# Tuning a helical minibinder against glutathione S-transferase U21

The starting design was a 65-residue minibinder of three helices, set against glutathione S-transferase U21 from Arabidopsis thaliana mainly through its third helix and short C-terminal tail.

Target sequence: MAAEVILLGFWPSMFGMRTMIALEEKGVKYEYREEDVINNKSPLLLEMNPIHKTIPVLIHNGKPVLESLIQIQYIDEVWSDNNSFLPSDPYHRAQALFWADFIDKKEQLYVCGRKTWATKGEELEAANKEFIEILKTLQCELGEKPYFGGDKFGFVDIVLIGFYSWFPAYQKFGNFSIEPECLKLIAWGKRCMQRESVAKALPDSEKVVGYVLQLKKLYGIE

Starting binder sequence: MSRIERVLSQLPPEDREENLRIADEVFAEVFRRNGGDNASPAVRREAVDKALSRFAGKLMDKTFR

Predicted structure:
């Protein structure tokens, strides 16, 4: 019998980490399948996401849910009994959605992070500075709260925390430091890592560093 | 161009044509920004570095999201 919930993922993807954390926080039983998205995408991945042909793909009773931000919301709605990720209040819900949009679309934190190891010179220096400025803005939103969701781990925390596993790689290859300007955000990252869901989903940062070295060698970036 | 050719030879054949097009676009952009200079070692190094960065970016966009 096929599993009710299947997650197609790729271990270094902070987007796939979002969906895994959401499932773990809800206590949902699921089958995780690692995809070799670089060399050999599975027939199932191509069938379930023919438009973008990438991960994460959440398969619920044989039906695909695509895009990590949509998947988190879907999980929150389907398994809604407790531990809601998004606030019920419309204004606070809109604020949470704004910050996810800020991270992914407006500032493109992912692209900025990639540039810290994939570029050099003036472009690298600009990427390092922009990365820090984005994190400082997020740190201001965190404020004195233990989580972006306030007293409880919530939607924006799920969206952001996967990037924490990449910070050592960004710092190493970009030759800059995050913590001096982002003390509260680092404390937040450590706090999130105390959650079983986060500890399970995030790779060891040393593994991420090794992966980036592998990518740099493949693409001749030095 | 030997750095670009070395990297392309290590990639799946289906990615090579797209990455060659990316390299052409990047080279044109860099040369134009430098007044049409396509001969100085510094300008050519910039073009190669940017092209390789774009190759890696394309892979990341296809695999992480």

Binder residues Val7, Leu11, Phe55, Ala56 and Leu59 gathered around the target's Tyr219. Further along helix 3, Met60 lay against target Tyr110, Arg114, Trp117 and Leu215, while Phe64 in the tail entered a largely aromatic pocket that included target Phe10, Phe15, Tyr110 and Trp166. The binder's Asp49 and Lys50 formed salt bridges with target Lys120 and Glu123, respectively.

All structures and outcomes here were computed rather than measured, so real binding may differ. Each candidate was made by swapping residues in the template, meaning the best design so far, and was compared with it. Swaps always refer to the binder.

## Candidate 1

T63I+F64M was predicted to be beneficial and became the template. At the end of helix 3, Ile63 lacked threonine's backbone hydrogen bond to target Thr54 but added target Ile38 to its contacts with Phe10 and Val37. Met64 stayed in the tail's pocket, though it no longer reached target Phe15 or Tyr211. Isoleucine plausibly suited its nonpolar neighbours better than threonine, but either swap could have supplied the gain.

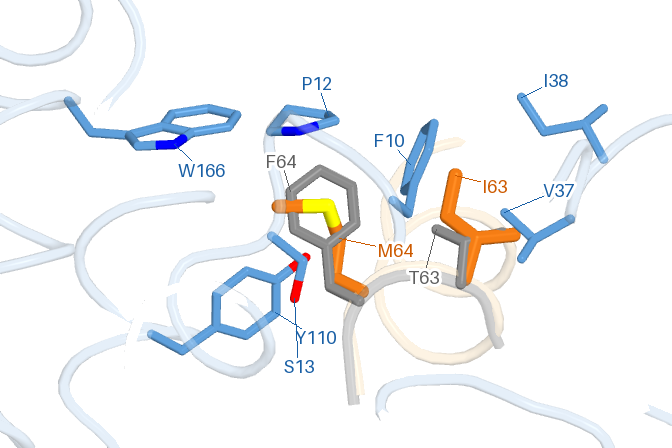
T63I+F64M near target Phe10, Val37, Ile38 and Tyr110, with old side chains gray, new ones orange and target residues blue. Here and below, any dashes link polar atoms that lie close in one sampled model; the description keeps to bonds found in a majority of the models.

## Candidate 2

With L52N+D61V, both in helix 3, predicted affinity was far lower, and the template was kept. Leu52 had rested against target Gly220, and Asp61 had formed a salt bridge with target Arg114. The candidate could not be placed reliably, so its new contacts were unknown. Losing a nonpolar contact and a charge pair together was a plausible cause.

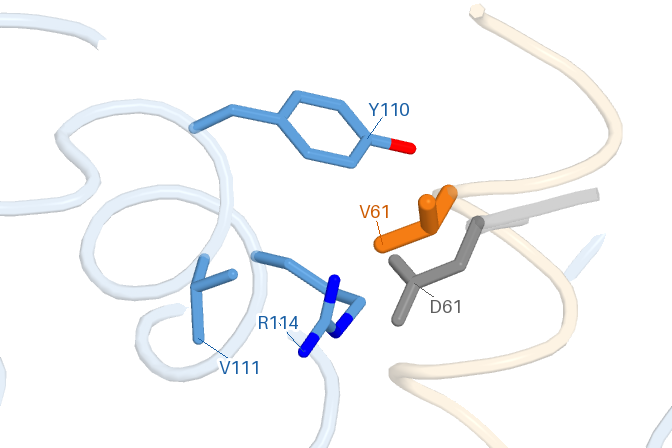
D61V with target Tyr110, Val111 and Arg114.

## Candidate 3

L52Y+K62Y was expected to hurt greatly and was discarded. Tyrosines replaced the leucine beside target Gly220 and a helix 3 lysine whose backbone had hydrogen-bonded to target Thr54. Again no dependable binding arrangement emerged. The rings may have been hard to accommodate, but neither could be singled out.

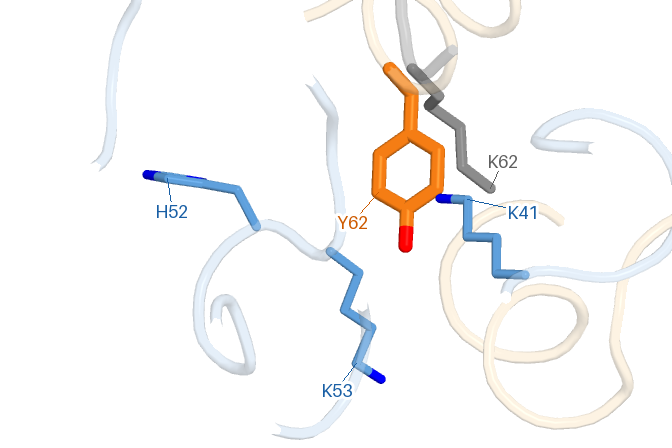
K62Y with target Lys41, His52 and Lys53.

## Candidate 4

The helix 3 pair K50D+G57D was predicted to bind worse and was dropped. Lys50 had made a salt bridge with target Glu123, whereas Asp50 put a negative charge beside that carboxylate. Asp57 gained a salt bridge and a backbone hydrogen bond with target Arg114, which glycine had only grazed. Repulsion at the first site may have outweighed attraction at the second, and binder Leu11 and Phe55 also lost contact with target Tyr219.

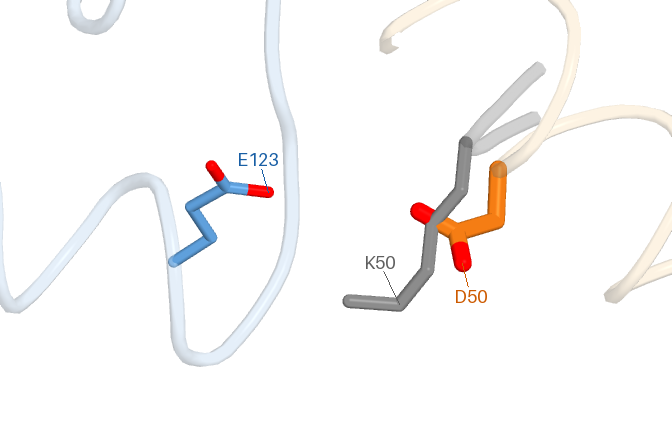
K50D with target Glu123.

## Candidate 5

R3S+S53I was predicted to be deleterious, so the template stood. Arg3 in helix 1 and Ser53 in helix 3 had hydrogen-bonded to the target backbone at Gly220 and Ala118, respectively. The short Ser3 made no lasting contact, and Ile53, lacking a hydroxyl, simply leaned on target Thr119. The salt bridges of binder Asp49 and Lys50 also disappeared, suggesting that the added packing did not repay the polar losses.

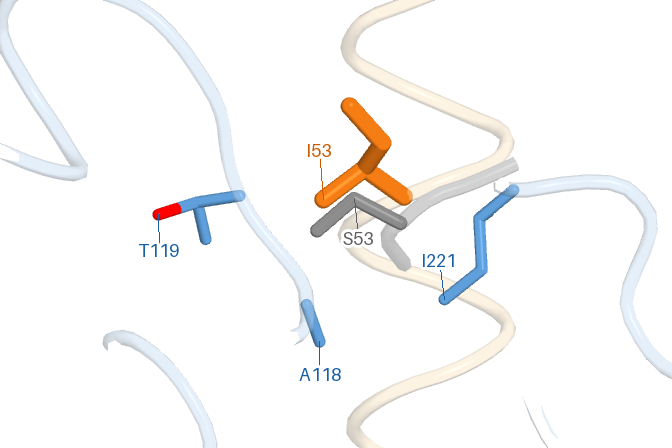
S53I with target Ala118, Thr119 and Ile221.

## Candidate 6

L52D+D61I was predicted to bind far worse and was set aside. It put a charge where leucine had met target Gly220 and removed the carboxylate paired with target Arg114. Its placement was too uncertain for contacts to be read. As in candidate 2, the effects of the two positions could not be separated.

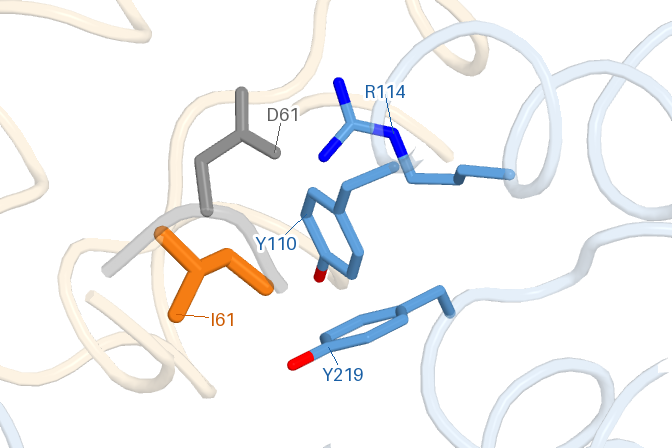
D61I with target Tyr110, Arg114 and Tyr219.

## Candidate 7

For L20R+L59H, predicted affinity was far higher, and both swaps entered the template. Leu59 in helix 3 had offered target Tyr219 only a nonpolar surface. His59 kept that contact, added a hydrogen bond to the tyrosine and reached target Ile38. A ring with polar nitrogens can satisfy both the aromatic and the polar character of tyrosine, which may explain the gain.

Elsewhere, binder Gln10 and Met60 gained contacts with target Leu218 and Tyr219, respectively, and binder Arg65 bonded to the backbone of target Asp104. Position 20 in helix 2 had no persistent target contact before or after, although an indirect contribution remained possible.

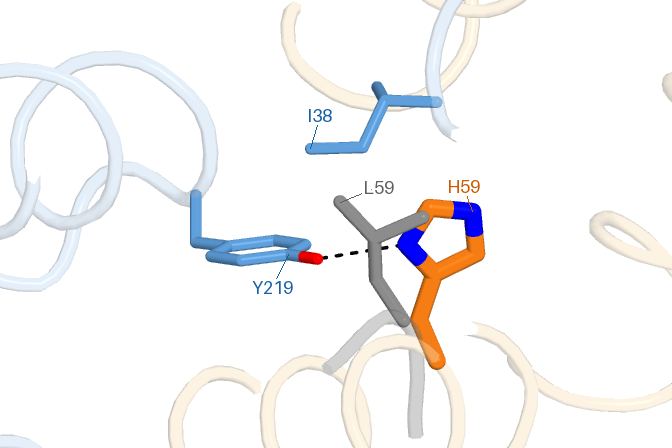
L59H with target Ile38 and Tyr219.

## Candidate 8

L52N+S53W+D61Y, all in helix 3, was predicted to be strongly deleterious and was rejected. Asn52 hydrogen-bonded to the backbone of target Gly220, Trp53 spread over target Ala118, Thr119, Lys120 and Ile221, and Tyr61 met target Tyr110 and Val111. However, the hydrogen bond to target Ala118 and the salt bridge to target Arg114 were gone, and binder Arg3, Val7 and Gln10 lost their former contacts. New contacts apparently did not replace these specific ones.

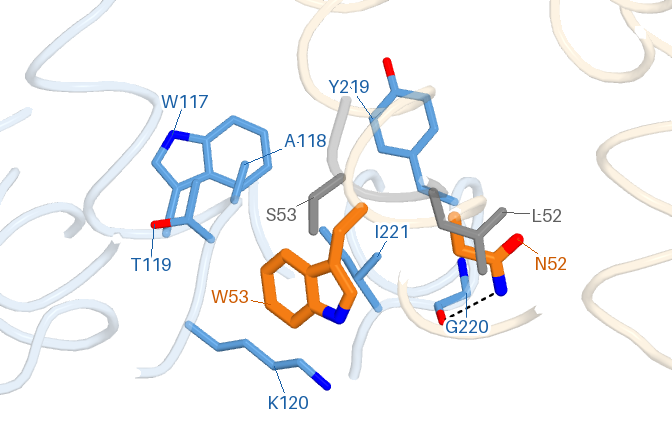
L52N+S53W with target Ala118, Lys120, Tyr219, Gly220 and Ile221.

## Candidate 9

P12S+R20L+N38T was expected to hurt and was not kept. Pro12, in the loop after helix 1, had touched target Asn39, a contact that serine lost. Binder positions 20 and 38, the latter also in a loop, stayed clear of the target. Binder Asp49 also came near the like-charged target Glu222. Because the return to Leu20 came with other swaps, it did not establish the value of Arg20.

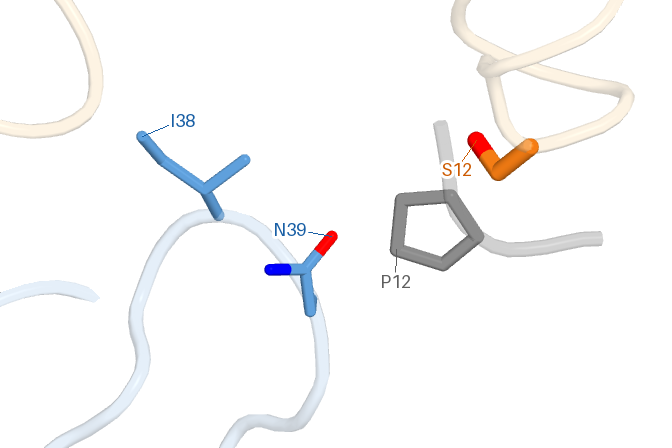
P12S with target Ile38 and Asn39.

## Candidate 10

V7L+S53F+K62S was predicted to be neutral, leaving the template unchanged. Leu7 in helix 1 kept target Tyr219 and added Leu218. Phe53 traded serine's hydrogen bond for contact with target Ala118, Thr119, Lys120 and Ile221, while Ser62, like lysine, only brushed target Thr54. An aromatic residue was thus tolerated at binder position 53, hinting that bulk there was not the main problem in candidate 8.

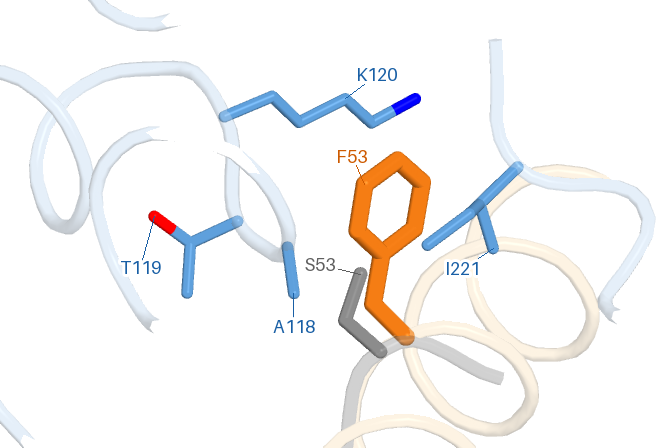
S53F with target Ala118, Thr119, Lys120 and Ile221.

## Candidate 11

V43A+K58W+M60Y left predicted affinity about the same and was not adopted. Of these helix 3 positions, only 60 engaged the target. Tyr60 retained methionine's contacts with target Trp117, Leu215 and Tyr219 and extended to Tyr110, Arg114 and Trp166. Meanwhile, binder Arg65 lost its bond to target Asp104. The broader footprint brought no evident net gain.

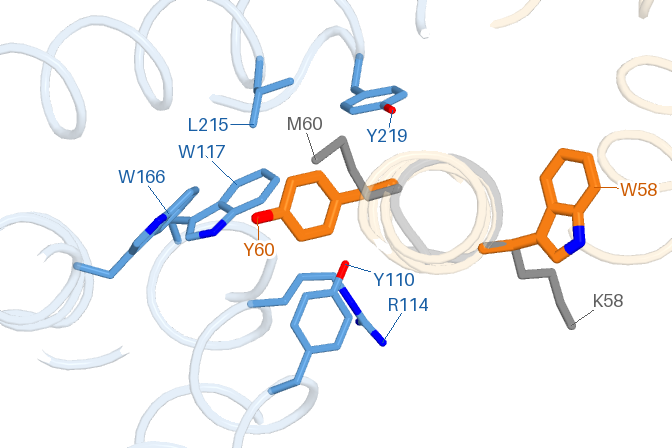
K58W+M60Y with target Tyr110, Trp117, Trp166 and Tyr219.

## Candidate 12

N38G+M60Q was expected neither to help nor to hurt, and the template remained. Loop position 38 still had no target partner. Gln60 lay against target Trp117, Leu215 and Tyr219 as methionine had, also touching Arg114 and hydrogen-bonding to Tyr219. Glutamine is similar in length to methionine, and its new bond may have offset the cost of burying a polar group.

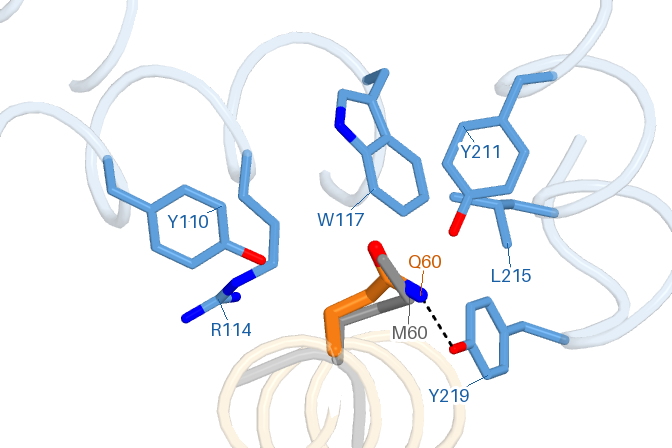
M60Q with target Arg114, Trp117, Leu215 and Tyr219.

## Candidate 13

Predicted affinity was lower for F31D+R54K+M60Y, which was discarded. Arg54 in helix 3 had formed a salt bridge with target Glu123 that lysine, despite its equal charge, did not maintain. Tyr60 sat much as in the neutral candidate 11, directing suspicion toward the other swaps. Position 31 in helix 2 did not engage the target, but replacing phenylalanine with aspartate could have unsettled the binder's own fold.

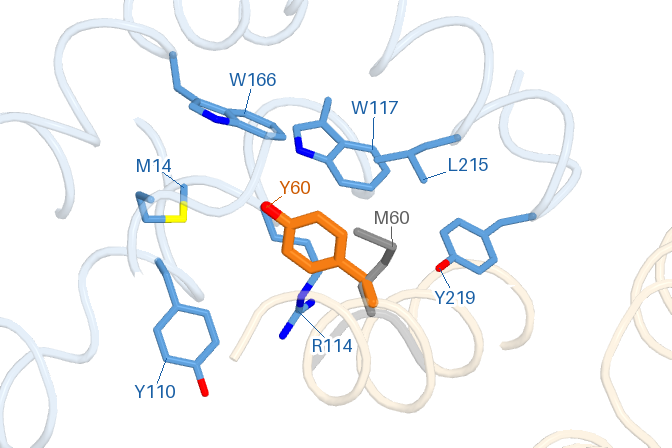
M60Y with target Arg114, Trp117, Trp166 and Tyr219.

## Candidate 14

V30A+N38G was predicted to bind about as well as the template, which was retained. Neither position 30 in helix 2 nor loop position 38 held a target contact before or after. Binder Gln10 gained a hydrogen bond to the backbone of target Leu218, while binder Arg65 lost its bond to target Asp104, possibly an even exchange.

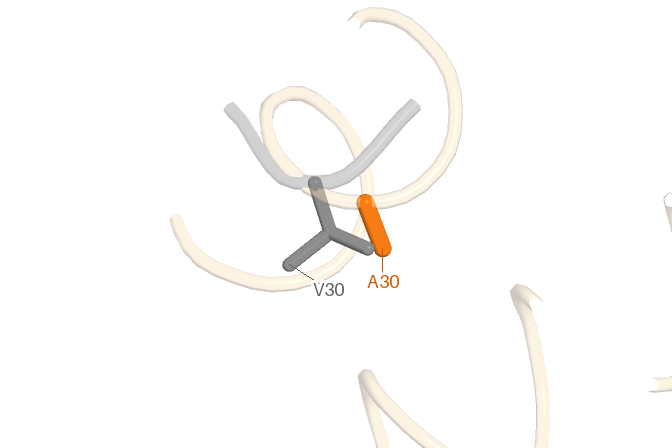
V30A, with no target residue near enough to be drawn.

## Candidate 15

L52E+I63W+M64W was predicted to be deleterious and went no further. Trp63 kept target Val37 and Ile38 and also reached Phe10, Leu215 and Tyr219. In the tail, Trp64 gained target Phe15, Ile55 and a hydrogen bond to Tyr110, but lost target Trp166 and the backbone bond to Ser13. Glu52, like leucine, only skimmed the target, and binder Arg3 lost its bond to target Gly220. Either crowding by adjacent tryptophans or the loss of Leu52 could have been responsible.

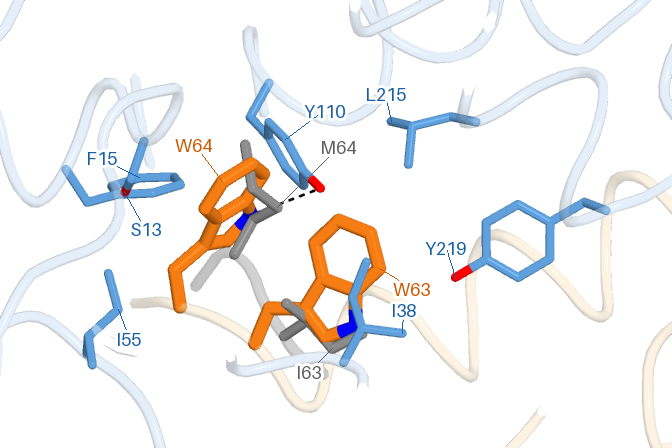
I63W+M64W with target Ser13, Phe15, Ile38, Tyr110 and Tyr219.

## Candidate 16

The combination S2E+N38G+M60Y was predicted to be neutral and was not carried forward. The two loop positions made no lasting target contact in either form. Tyr60 again added target Arg114 and Trp166, while binder Met64 gained target Met14 but lost Pro12 and Tyr110. The larger ring seemed to redistribute packing without improving it.

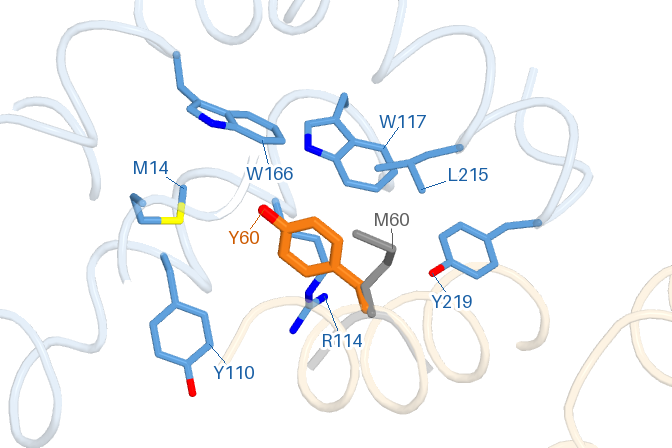
M60Y with target Met14, Tyr110, Arg114 and Trp166.

## Candidate 17

D49Y+I63W+R65W was expected to help slightly and became the template. In helix 3, Asp49 had scarcely reached target Lys120, whereas Tyr49 lay along target Thr119, Lys120 and Ile221 and hydrogen-bonded to the backbone of the last. Trp63 added target Lys41 to Val37 and Ile38. At the tail's tip, Trp65 kept arginine's contacts with target Phe15 and Tyr110 but not its bond to Asp104. Binder Met60 and Met64 lost some contacts, perhaps limiting the return on the added aromatic surface.

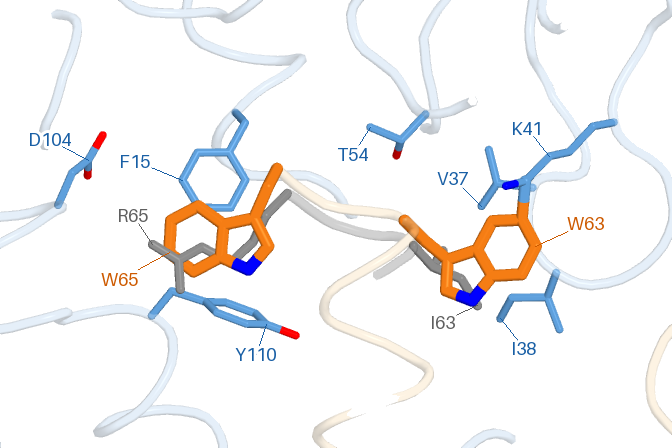
I63W+R65W with target Phe15, Val37, Ile38, Lys41 and Tyr110.

## Candidate 18

V7M+A56Y+K62L was predicted to bind far worse, and the template stood. Val7 in helix 1 and Ala56 in helix 3 had both adjoined target Tyr219, while Lys62 had lightly touched target His52 and Thr54. No trustworthy pose was found. Since other swaps at binder positions 7 and 62 had been tolerated, a clash from enlarging Ala56 was a reasonable but unproven explanation.

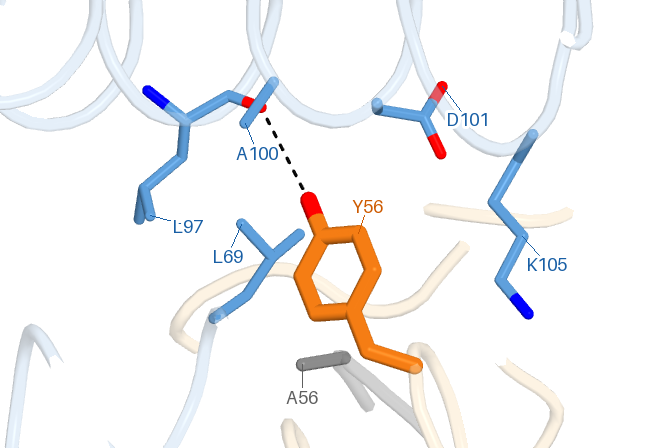
A56Y, with the old binder laid onto the new pose, near target Leu69, Leu97, Ala100, Asp101 and Lys105.

## Candidate 19

Y49D+W63I left predicted affinity essentially unchanged, so the template kept Tyr49 and Trp63. Asp49 gave up all of tyrosine's target contacts, and Ile63 lost target Lys41 while holding Val37 and Ile38. Binder Met60 regained target Leu215. This reversal left only R65W from candidate 17, suggesting that tryptophan beside the target's aromatic Phe15 and Tyr110 had supplied that gain, although the margin was too small for certainty.

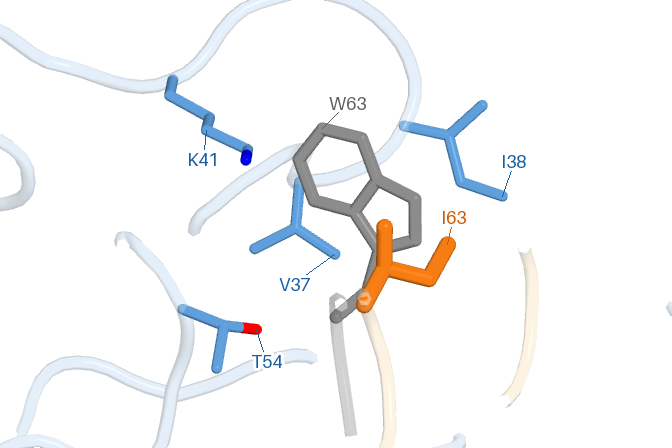
W63I with target Val37, Ile38, Lys41 and Thr54.

## The final design and what the target favored

Candidate 17 was the best design overall, differing from the start by L20R+D49Y+L59H+T63W+F64M+R65W. It was predicted to bind far better than the starting design, and its interface was modelled with confidence.

Final binder sequence: MSRIERVLSQLPPEDREENRRIADEVFAEVFRRNGGDNASPAVRREAVYKALSRFAGKHMDKWMW

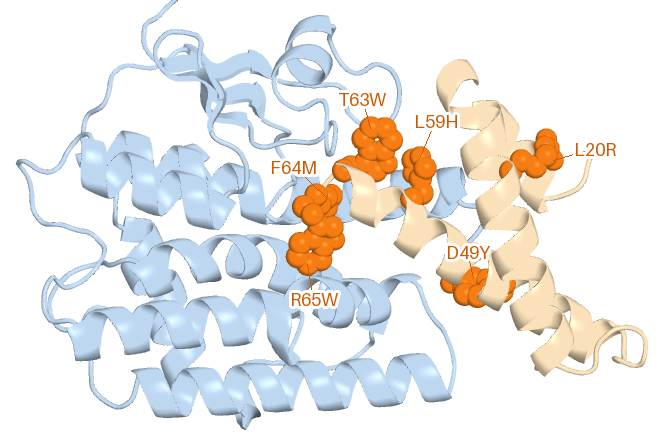
The final complex, with the target pale blue, the binder pale orange and side chains that differ from the start shown as orange spheres.

The predictions favored a close fit around target Tyr219, built from binder Val7, Phe55, a small Ala56 and a His59 able both to pack and to hydrogen-bond. The largest gain came when His59 arrived together with Arg20. They also favored hydrophobic residues at the binder's C-terminus: isoleucine or tryptophan at position 63 against target Val37 and Ile38, and Met64 and Trp65 against target Phe15 and Tyr110. Binder position 60 accepted methionine, glutamine or tyrosine, each long enough to reach target Trp117 and Tyr219, and positions 49 and 62 allowed some variation.

The predictions also favored keeping binder Leu52 beside target Gly220 and binder Asp61 paired with target Arg114. Every candidate that changed them fared worse, although neither was changed alone. Other things to avoid, each inferred from combined swaps, were a negative charge facing target Glu123, a bulky residue at binder position 56, and loss of the hydrogen bond from binder Arg3 to the target backbone. Larger side chains often added contacts without raising predicted affinity, so preserving the existing fit appeared to matter more than covering extra surface.